Designing a minibinder against a probable addiction module antidote protein

The target is a probable addiction module antidote protein from Gammaproteobacteria.

Target sequence: MVEESVTFSRYDTADYLRDERDIQAYLEAALEDGDPAMIALALGNIARARNISQLARETHMSREGVYKALSGRGNPSFATIAKLASALGYRITLEQKQT

Starting binder: SLEGMTREELIDLYELQEDPGQLARRFFPRRISQATGDLEEAKKVSGEAEAAARANLNDIIARERDADRNVRESKQQILDVLNQ

All structures and outcomes here are computed predictions, plausible but untested by experiment.

What happens when the binder takes R31→L and A67→L? Predicted affinity falls relative to the template, the best design so far. R31, in the binder's first helix, forms a salt bridge with target D22, while A67, in the second, sits against target Y16. Leucine cannot keep that bridge and may crowd the tyrosine, but the mutant has no reliable pose to check this against.

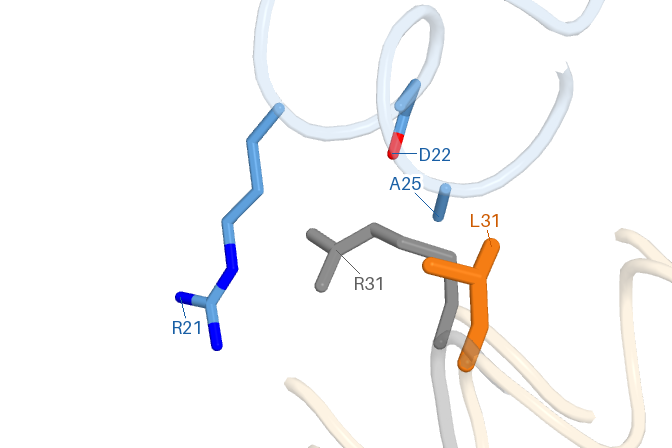
R31→L near target R21, D22 and A25, with the old side chain gray, the new one orange and target residues blue. The close-ups each come from a single predicted structure, whose polar contacts are dashed; only those that persist from model to model count as bonds in the text.

How does R30→I fare in the first helix? The mutant ranks about level with the template and is not kept. Isoleucine gives up salt bridges to target E28 and E32 but still touches A25 and A29, and binder Q17 gains a hydrogen bond to the backbone of target Y11. The bridges appear dispensable.

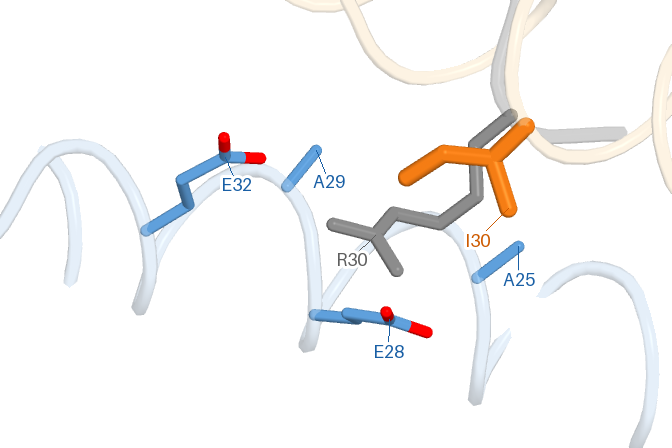
R30→I beside target A25, E28, A29 and E32.

What about F27→H with R63→K? The pair is predicted to impair binding. Binder F27 lies against target L17, D22, A25 and Y26, and R63, in the second helix, pairs with target D22. Polar histidine may suit that largely nonpolar patch poorly, though the mutant's placement is uncertain and either edit could be responsible.

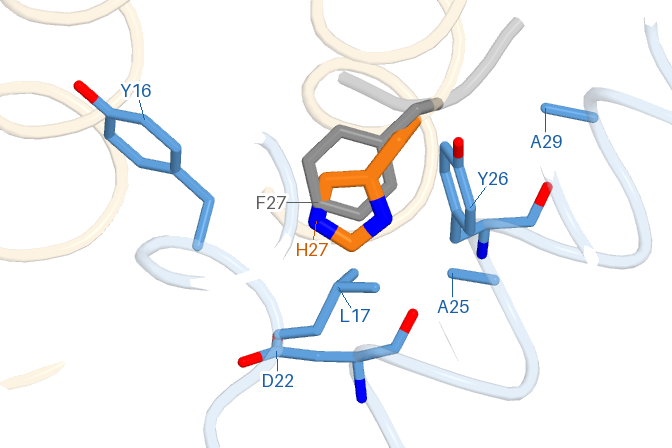
F27→H among target Y16, L17, D22, A25, Y26 and A29.

Do D12→Y and D19→T, both in the first helix, change anything? Predicted affinity barely moves, and the template stays. Position 12 loses its salt bridge to target R73. Threonine at 19 still touches target L41 but drops the hydrogen bonds to T13, Y26 and N45, while binder L13 now meets target R10. Neither aspartate seems essential.

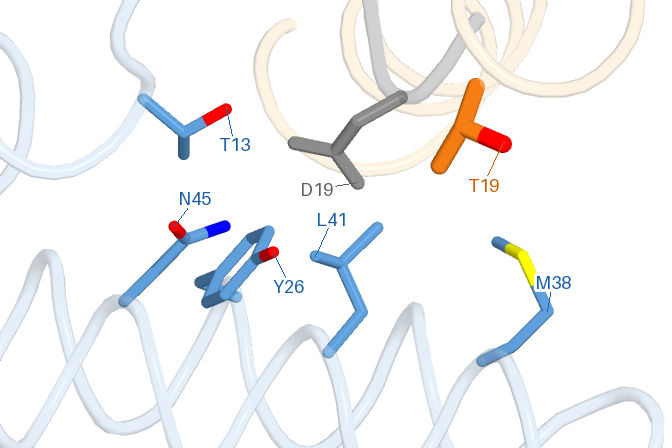
D19→T near target T13, Y26, M38, L41 and N45.

What does F27→V do by itself? It is expected to reduce affinity. The model cannot place the mutant with confidence, but short, branched valine probably fails to reach across the target surface around A25 and Y26 that the ring covers.

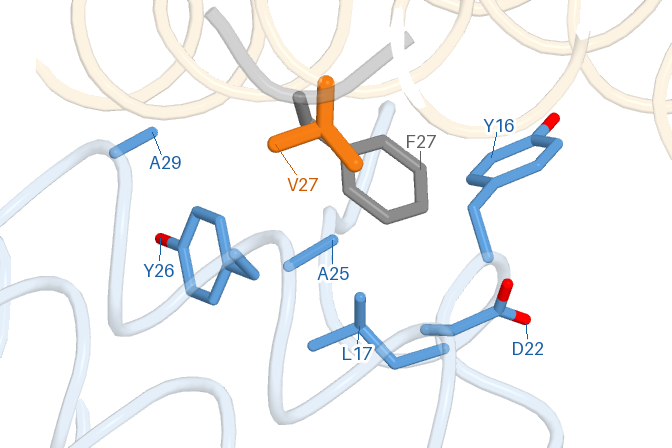
F27→V facing target L17, D22, A25 and Y26.

How does the first helix respond to L13→I? The ranking is essentially unchanged, so leucine stays. Neither side chain holds a steady contact with the target. Binder D19 loses its hydrogen bonds to target T13, Y26 and N45, again suggesting that they contribute little.

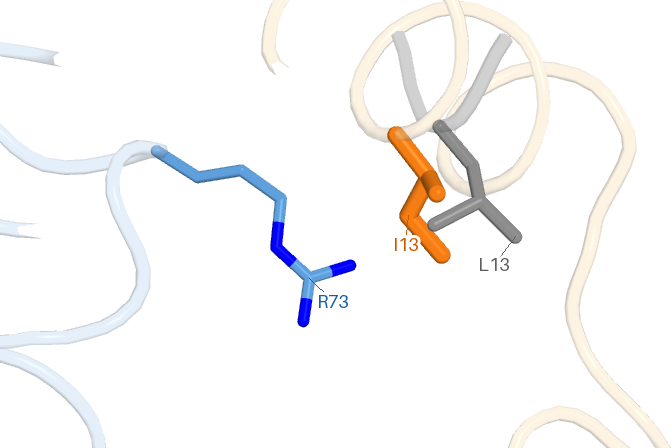
L13→I and target R73, with the old binder laid onto the new pose.

And if L13→G comes with D19→A? This mutant is expected to be a weaker binder, and its pose is unresolved. Alanine cannot make D19's hydrogen bonds, but earlier mutants lose those at no cost. Glycine may instead loosen the binder's helix, although neither edit is tested alone.

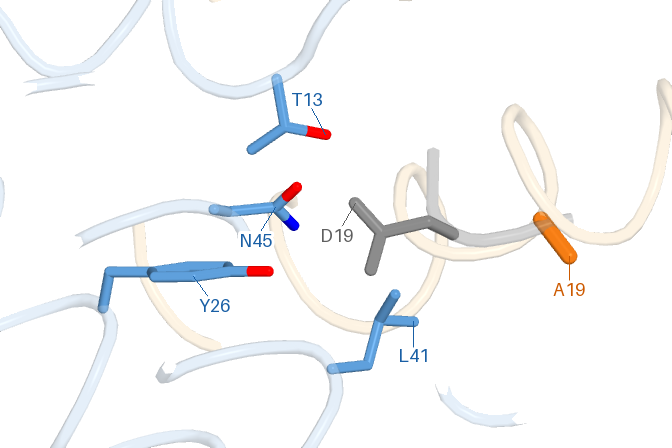
D19→A near target T13, Y26, L41 and N45, with the mutant laid onto the template's pose.

Where do E3→A and R63→E leave the design? It ranks lower, with no trustworthy pose. E3, in the binder's opening loop, has no steady target partner. Glutamate at 63 puts a negative charge where arginine pairs with target D22, so repulsion is a plausible cause.

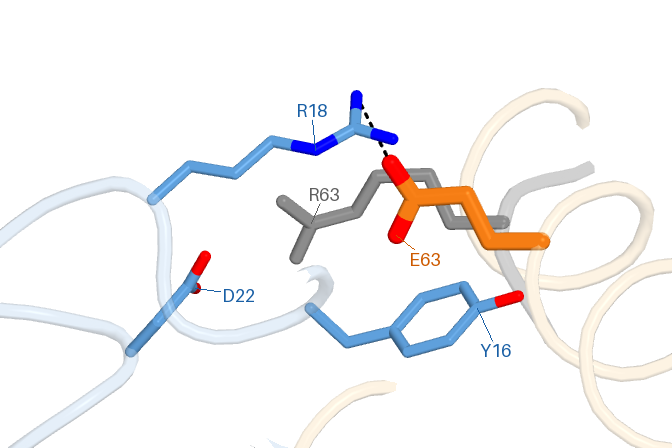
R63→E beside target Y16, R18 and D22.

What follows from R26→V with R63→N? Predicted affinity drops. R26, in the binder's first helix, touches target A29 and pairs with D33, while R63 pairs with target D22. Both replacements are shorter and uncharged, so they probably cannot reach or attract these acids, though the model settles on no clear arrangement.

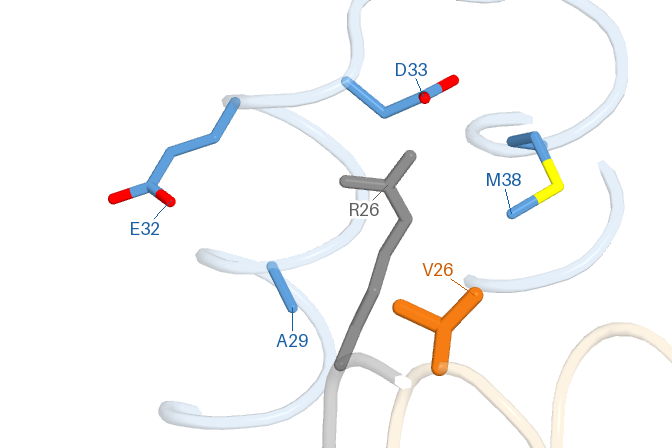
R26→V near target A29, E32, D33 and M38.

What is the effect of D19→I with R31→I? The mutant roughly ties with the template and is set aside. Binder I19 rests against target M38 and L41, while I31 touches target D22 without a salt bridge. Binder R63 also loses its bridge to D22. New contacts, including binder P20 with target L41 and binder L23 with target A30, may offset these losses.

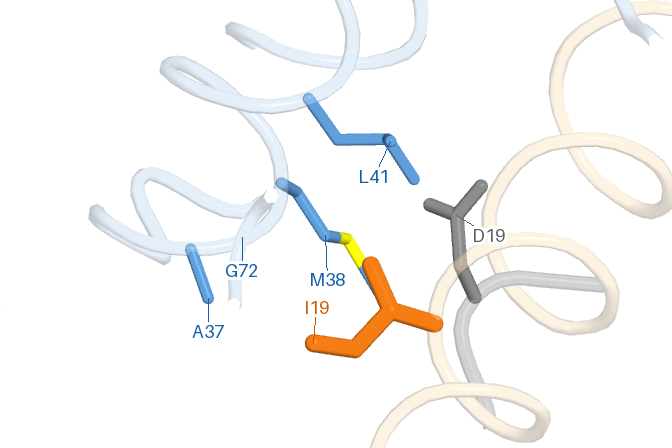
D19→I near target A37, M38 and L41, with the old binder laid onto the new pose.

How does F27→M fare alongside R30→I? Together they are predicted to improve binding, and this mutant becomes the template. Binder M27 keeps contact with target D22, A25 and Y26 but lets go of L17, and binder I30 touches target A25. Nearby, binder P20 shifts from target Y11 to L41. Since R30→I alone is neutral, the gain probably comes from methionine, alone or in combination. Its long, flexible chain may fit where valine falls short.

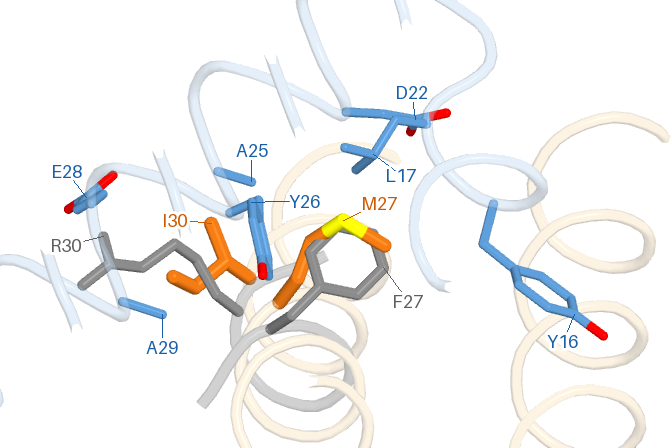
F27→M and R30→I against target D22, A25, Y26, E28 and A29.

What happens in the second helix with R63→M and D66→V? Predicted affinity falls sharply, and the pose becomes uncertain. In the template, R63 bonds to the backbone of target Y16 and pairs with D22, while binder D66 also hydrogen-bonds to Y16. Nonpolar side chains cannot supply these bonds, which may explain the loss.

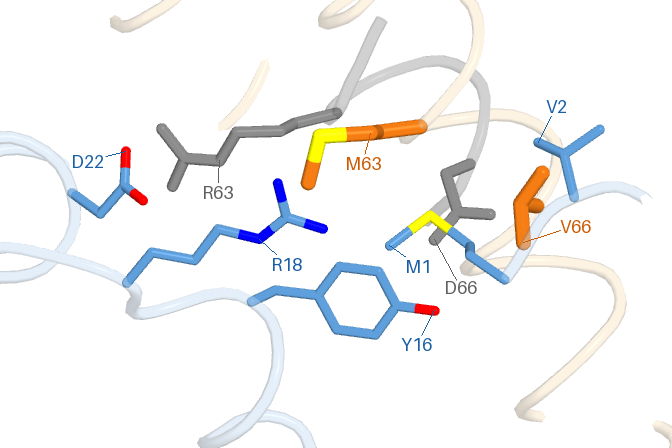
R63→M and D66→V near target Y16, R18 and D22.

What about S74→V, further along that helix? The mutant ranks far lower. Binder S74 touches target F8 and hydrogen-bonds to the backbone of S9 and Y11. Valine lacks the hydroxyl, and its branch may crowd this target loop, but there is no dependable pose to show which matters.

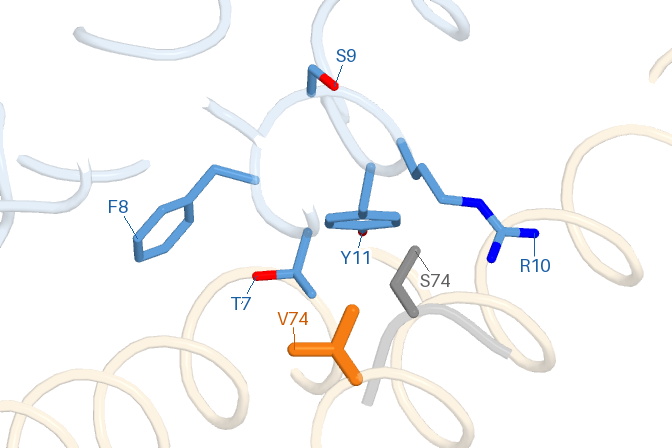
S74→V beside the target loop from T7 to Y11.

How do D19→Y and R31→N perform? The result is expected to be a much weaker binder, with no well-defined pose. Binder D19 now only grazes target M38 and L41, and a tyrosine may be too bulky there. Asparagine at 31 cannot keep the salt bridge to target D22, though the earlier mutant with isoleucine manages without it.

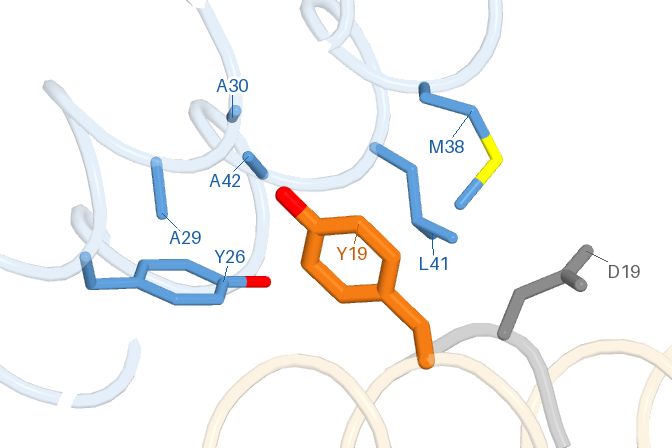
D19→Y near target Y26, M38, L41 and A42.

What does P20→E do in the first helix? Predicted affinity rises sharply, and the edit enters the template. Proline touches only target L41, whereas glutamate lies along Y11 and L41 and hydrogen-bonds to T13 and N45. Its carbon chain and polar tip seem well matched to this mixed site, and removing proline may also steady the helix. Binder R26 gains a salt bridge to target E32. Binder S74 loses its bonds to the target's backbone, hinting that valine's trouble at 74 is partly its shape.

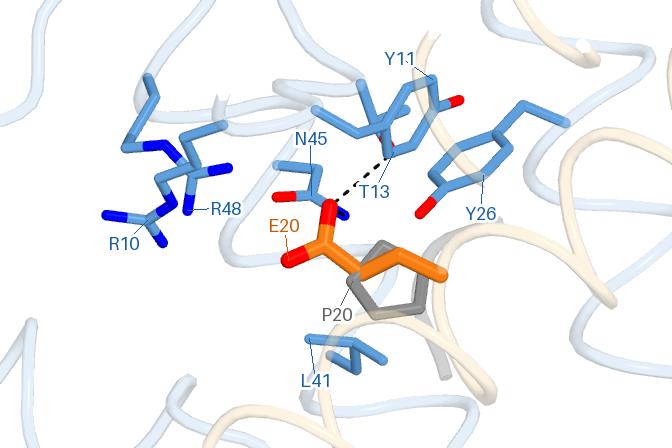
P20→E among target Y11, T13, L41 and N45.

Does N70→Q in the second helix make a difference? Hardly any is predicted, so asparagine stays. Both amides hydrogen-bond to target Y16, and the longer glutamine also touches Y11 without evident benefit.

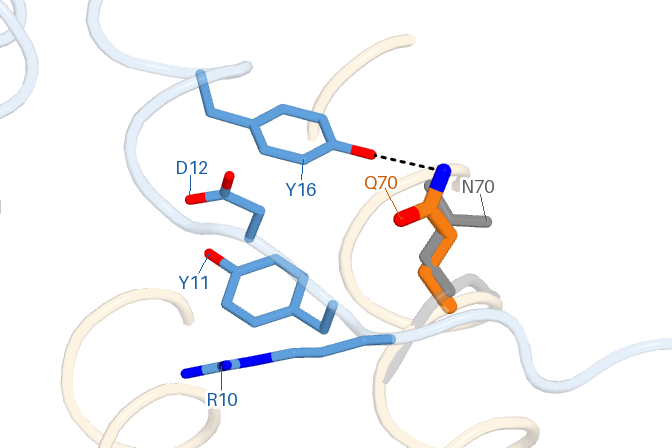
N70→Q near target Y11 and Y16.

What comes of R63→K with E73→Q? The mutant ranks about the same and is not adopted. Binder K63 lies against target Y16 and R18 but loses arginine's backbone hydrogen bond and its bridge to D22. Position 73, also in the second helix, has no steady target contact either way. Lysine seems tolerable here, which casts suspicion on histidine in the earlier F27→H pair.

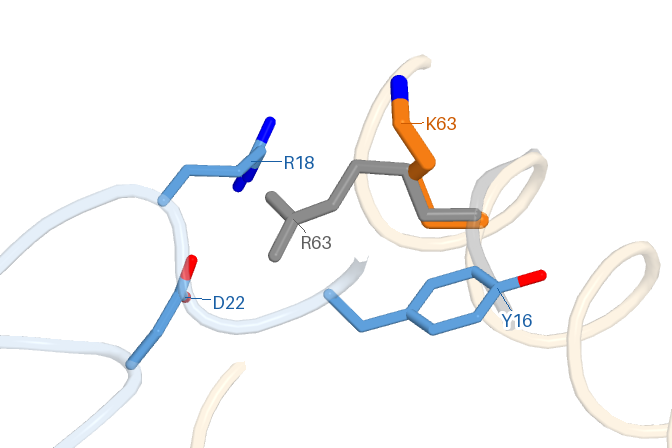
R63→K beside target Y16, R18 and D22.

How do D12→L and P29→A fare in the first helix? They are expected to enhance affinity, and both join the template. The contacts do not explain why: position 12 only brushes target R73 before and after, position 29 has no steady partner, and binder E15 loses a salt bridge to target R73. Leucine and alanine both favor helices, so the pair may stabilize the binder itself.

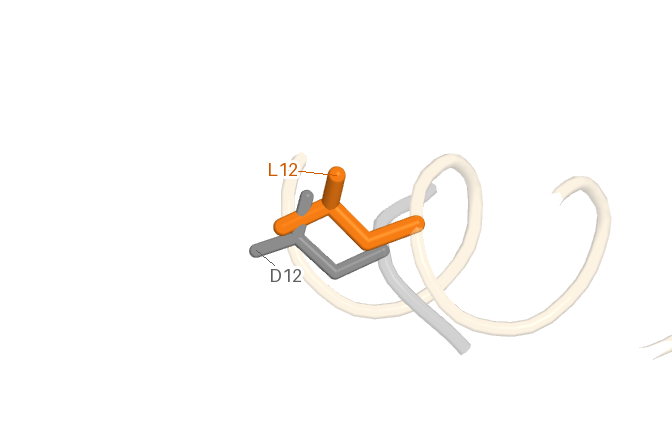
D12→L, with no target residue close enough to be drawn.

What is the effect of E20→D with L23→F? The pair is predicted to impair binding severely. Binder D20 still touches target Y11 and L41 and bonds to N45, but now bonds to T13 through its own backbone. Binder F23 keeps target Y26 and A30 while trading A29 for M38. The shorter acid, the bulkier ring or both may spoil the fit.

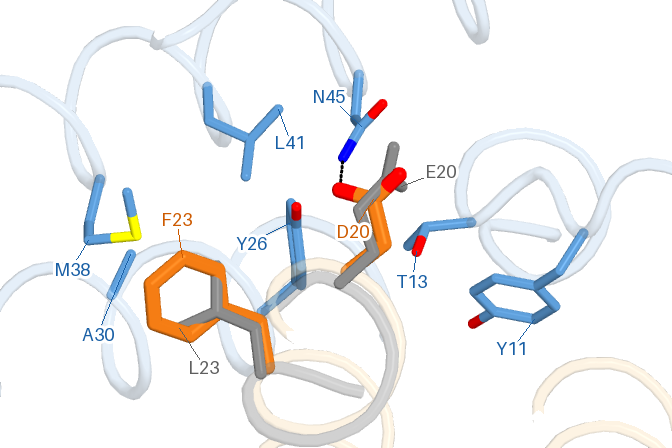
E20→D and L23→F among target Y11, T13, Y26, A30, M38, L41 and N45.

The best design overall carries D12→L, P20→E, F27→M, P29→A and R30→I. It ranks far higher than the starting binder, and its interface is predicted with confidence.

Final binder: SLEGMTREELILLYELQEDEGQLARRMFAIRISQATGDLEEAKKVSGEAEAAARANLNDIIARERDADRNVRESKQQILDVLNQ

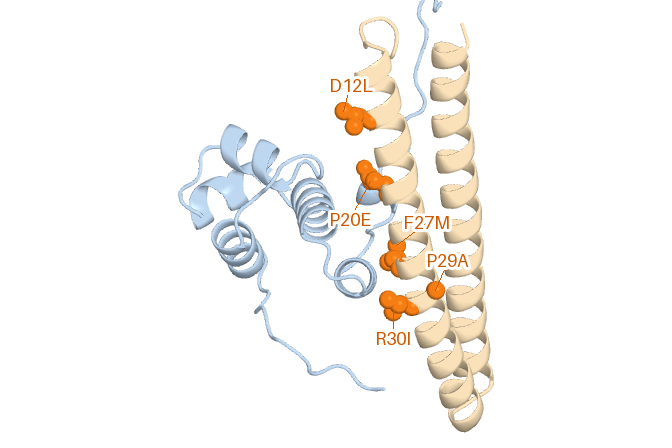
The final complex, with the target pale blue, the binder pale orange and the changed side chains as orange spheres.

For this target, the predictions favor a binder with glutamate at 20, reaching target T13 and N45, and nonpolar side chains along the target helix bearing A25, Y26 and A29: leucine at 23, methionine at 27 and isoleucine at 30. The favored design keeps arginines at 26 and 31 facing target E32, D33 and D22, though not every salt bridge seems necessary. On the binder's second helix, the predictions favor arginine or lysine at 63, polar residues at 66 and 70 for target Y16, and a small serine at 74 against the target loop around F8. They also favor the helix-forming pair of leucine at 12 and alanine at 29.

The predictions argue most directly against proline at 20 and valine at 27 or 74. From combined edits, and so less certainly, they discourage glycine at 13, tyrosine at 19, aspartate at 20 with phenylalanine at 23, histidine at 27, and loss of the positive charge at 63.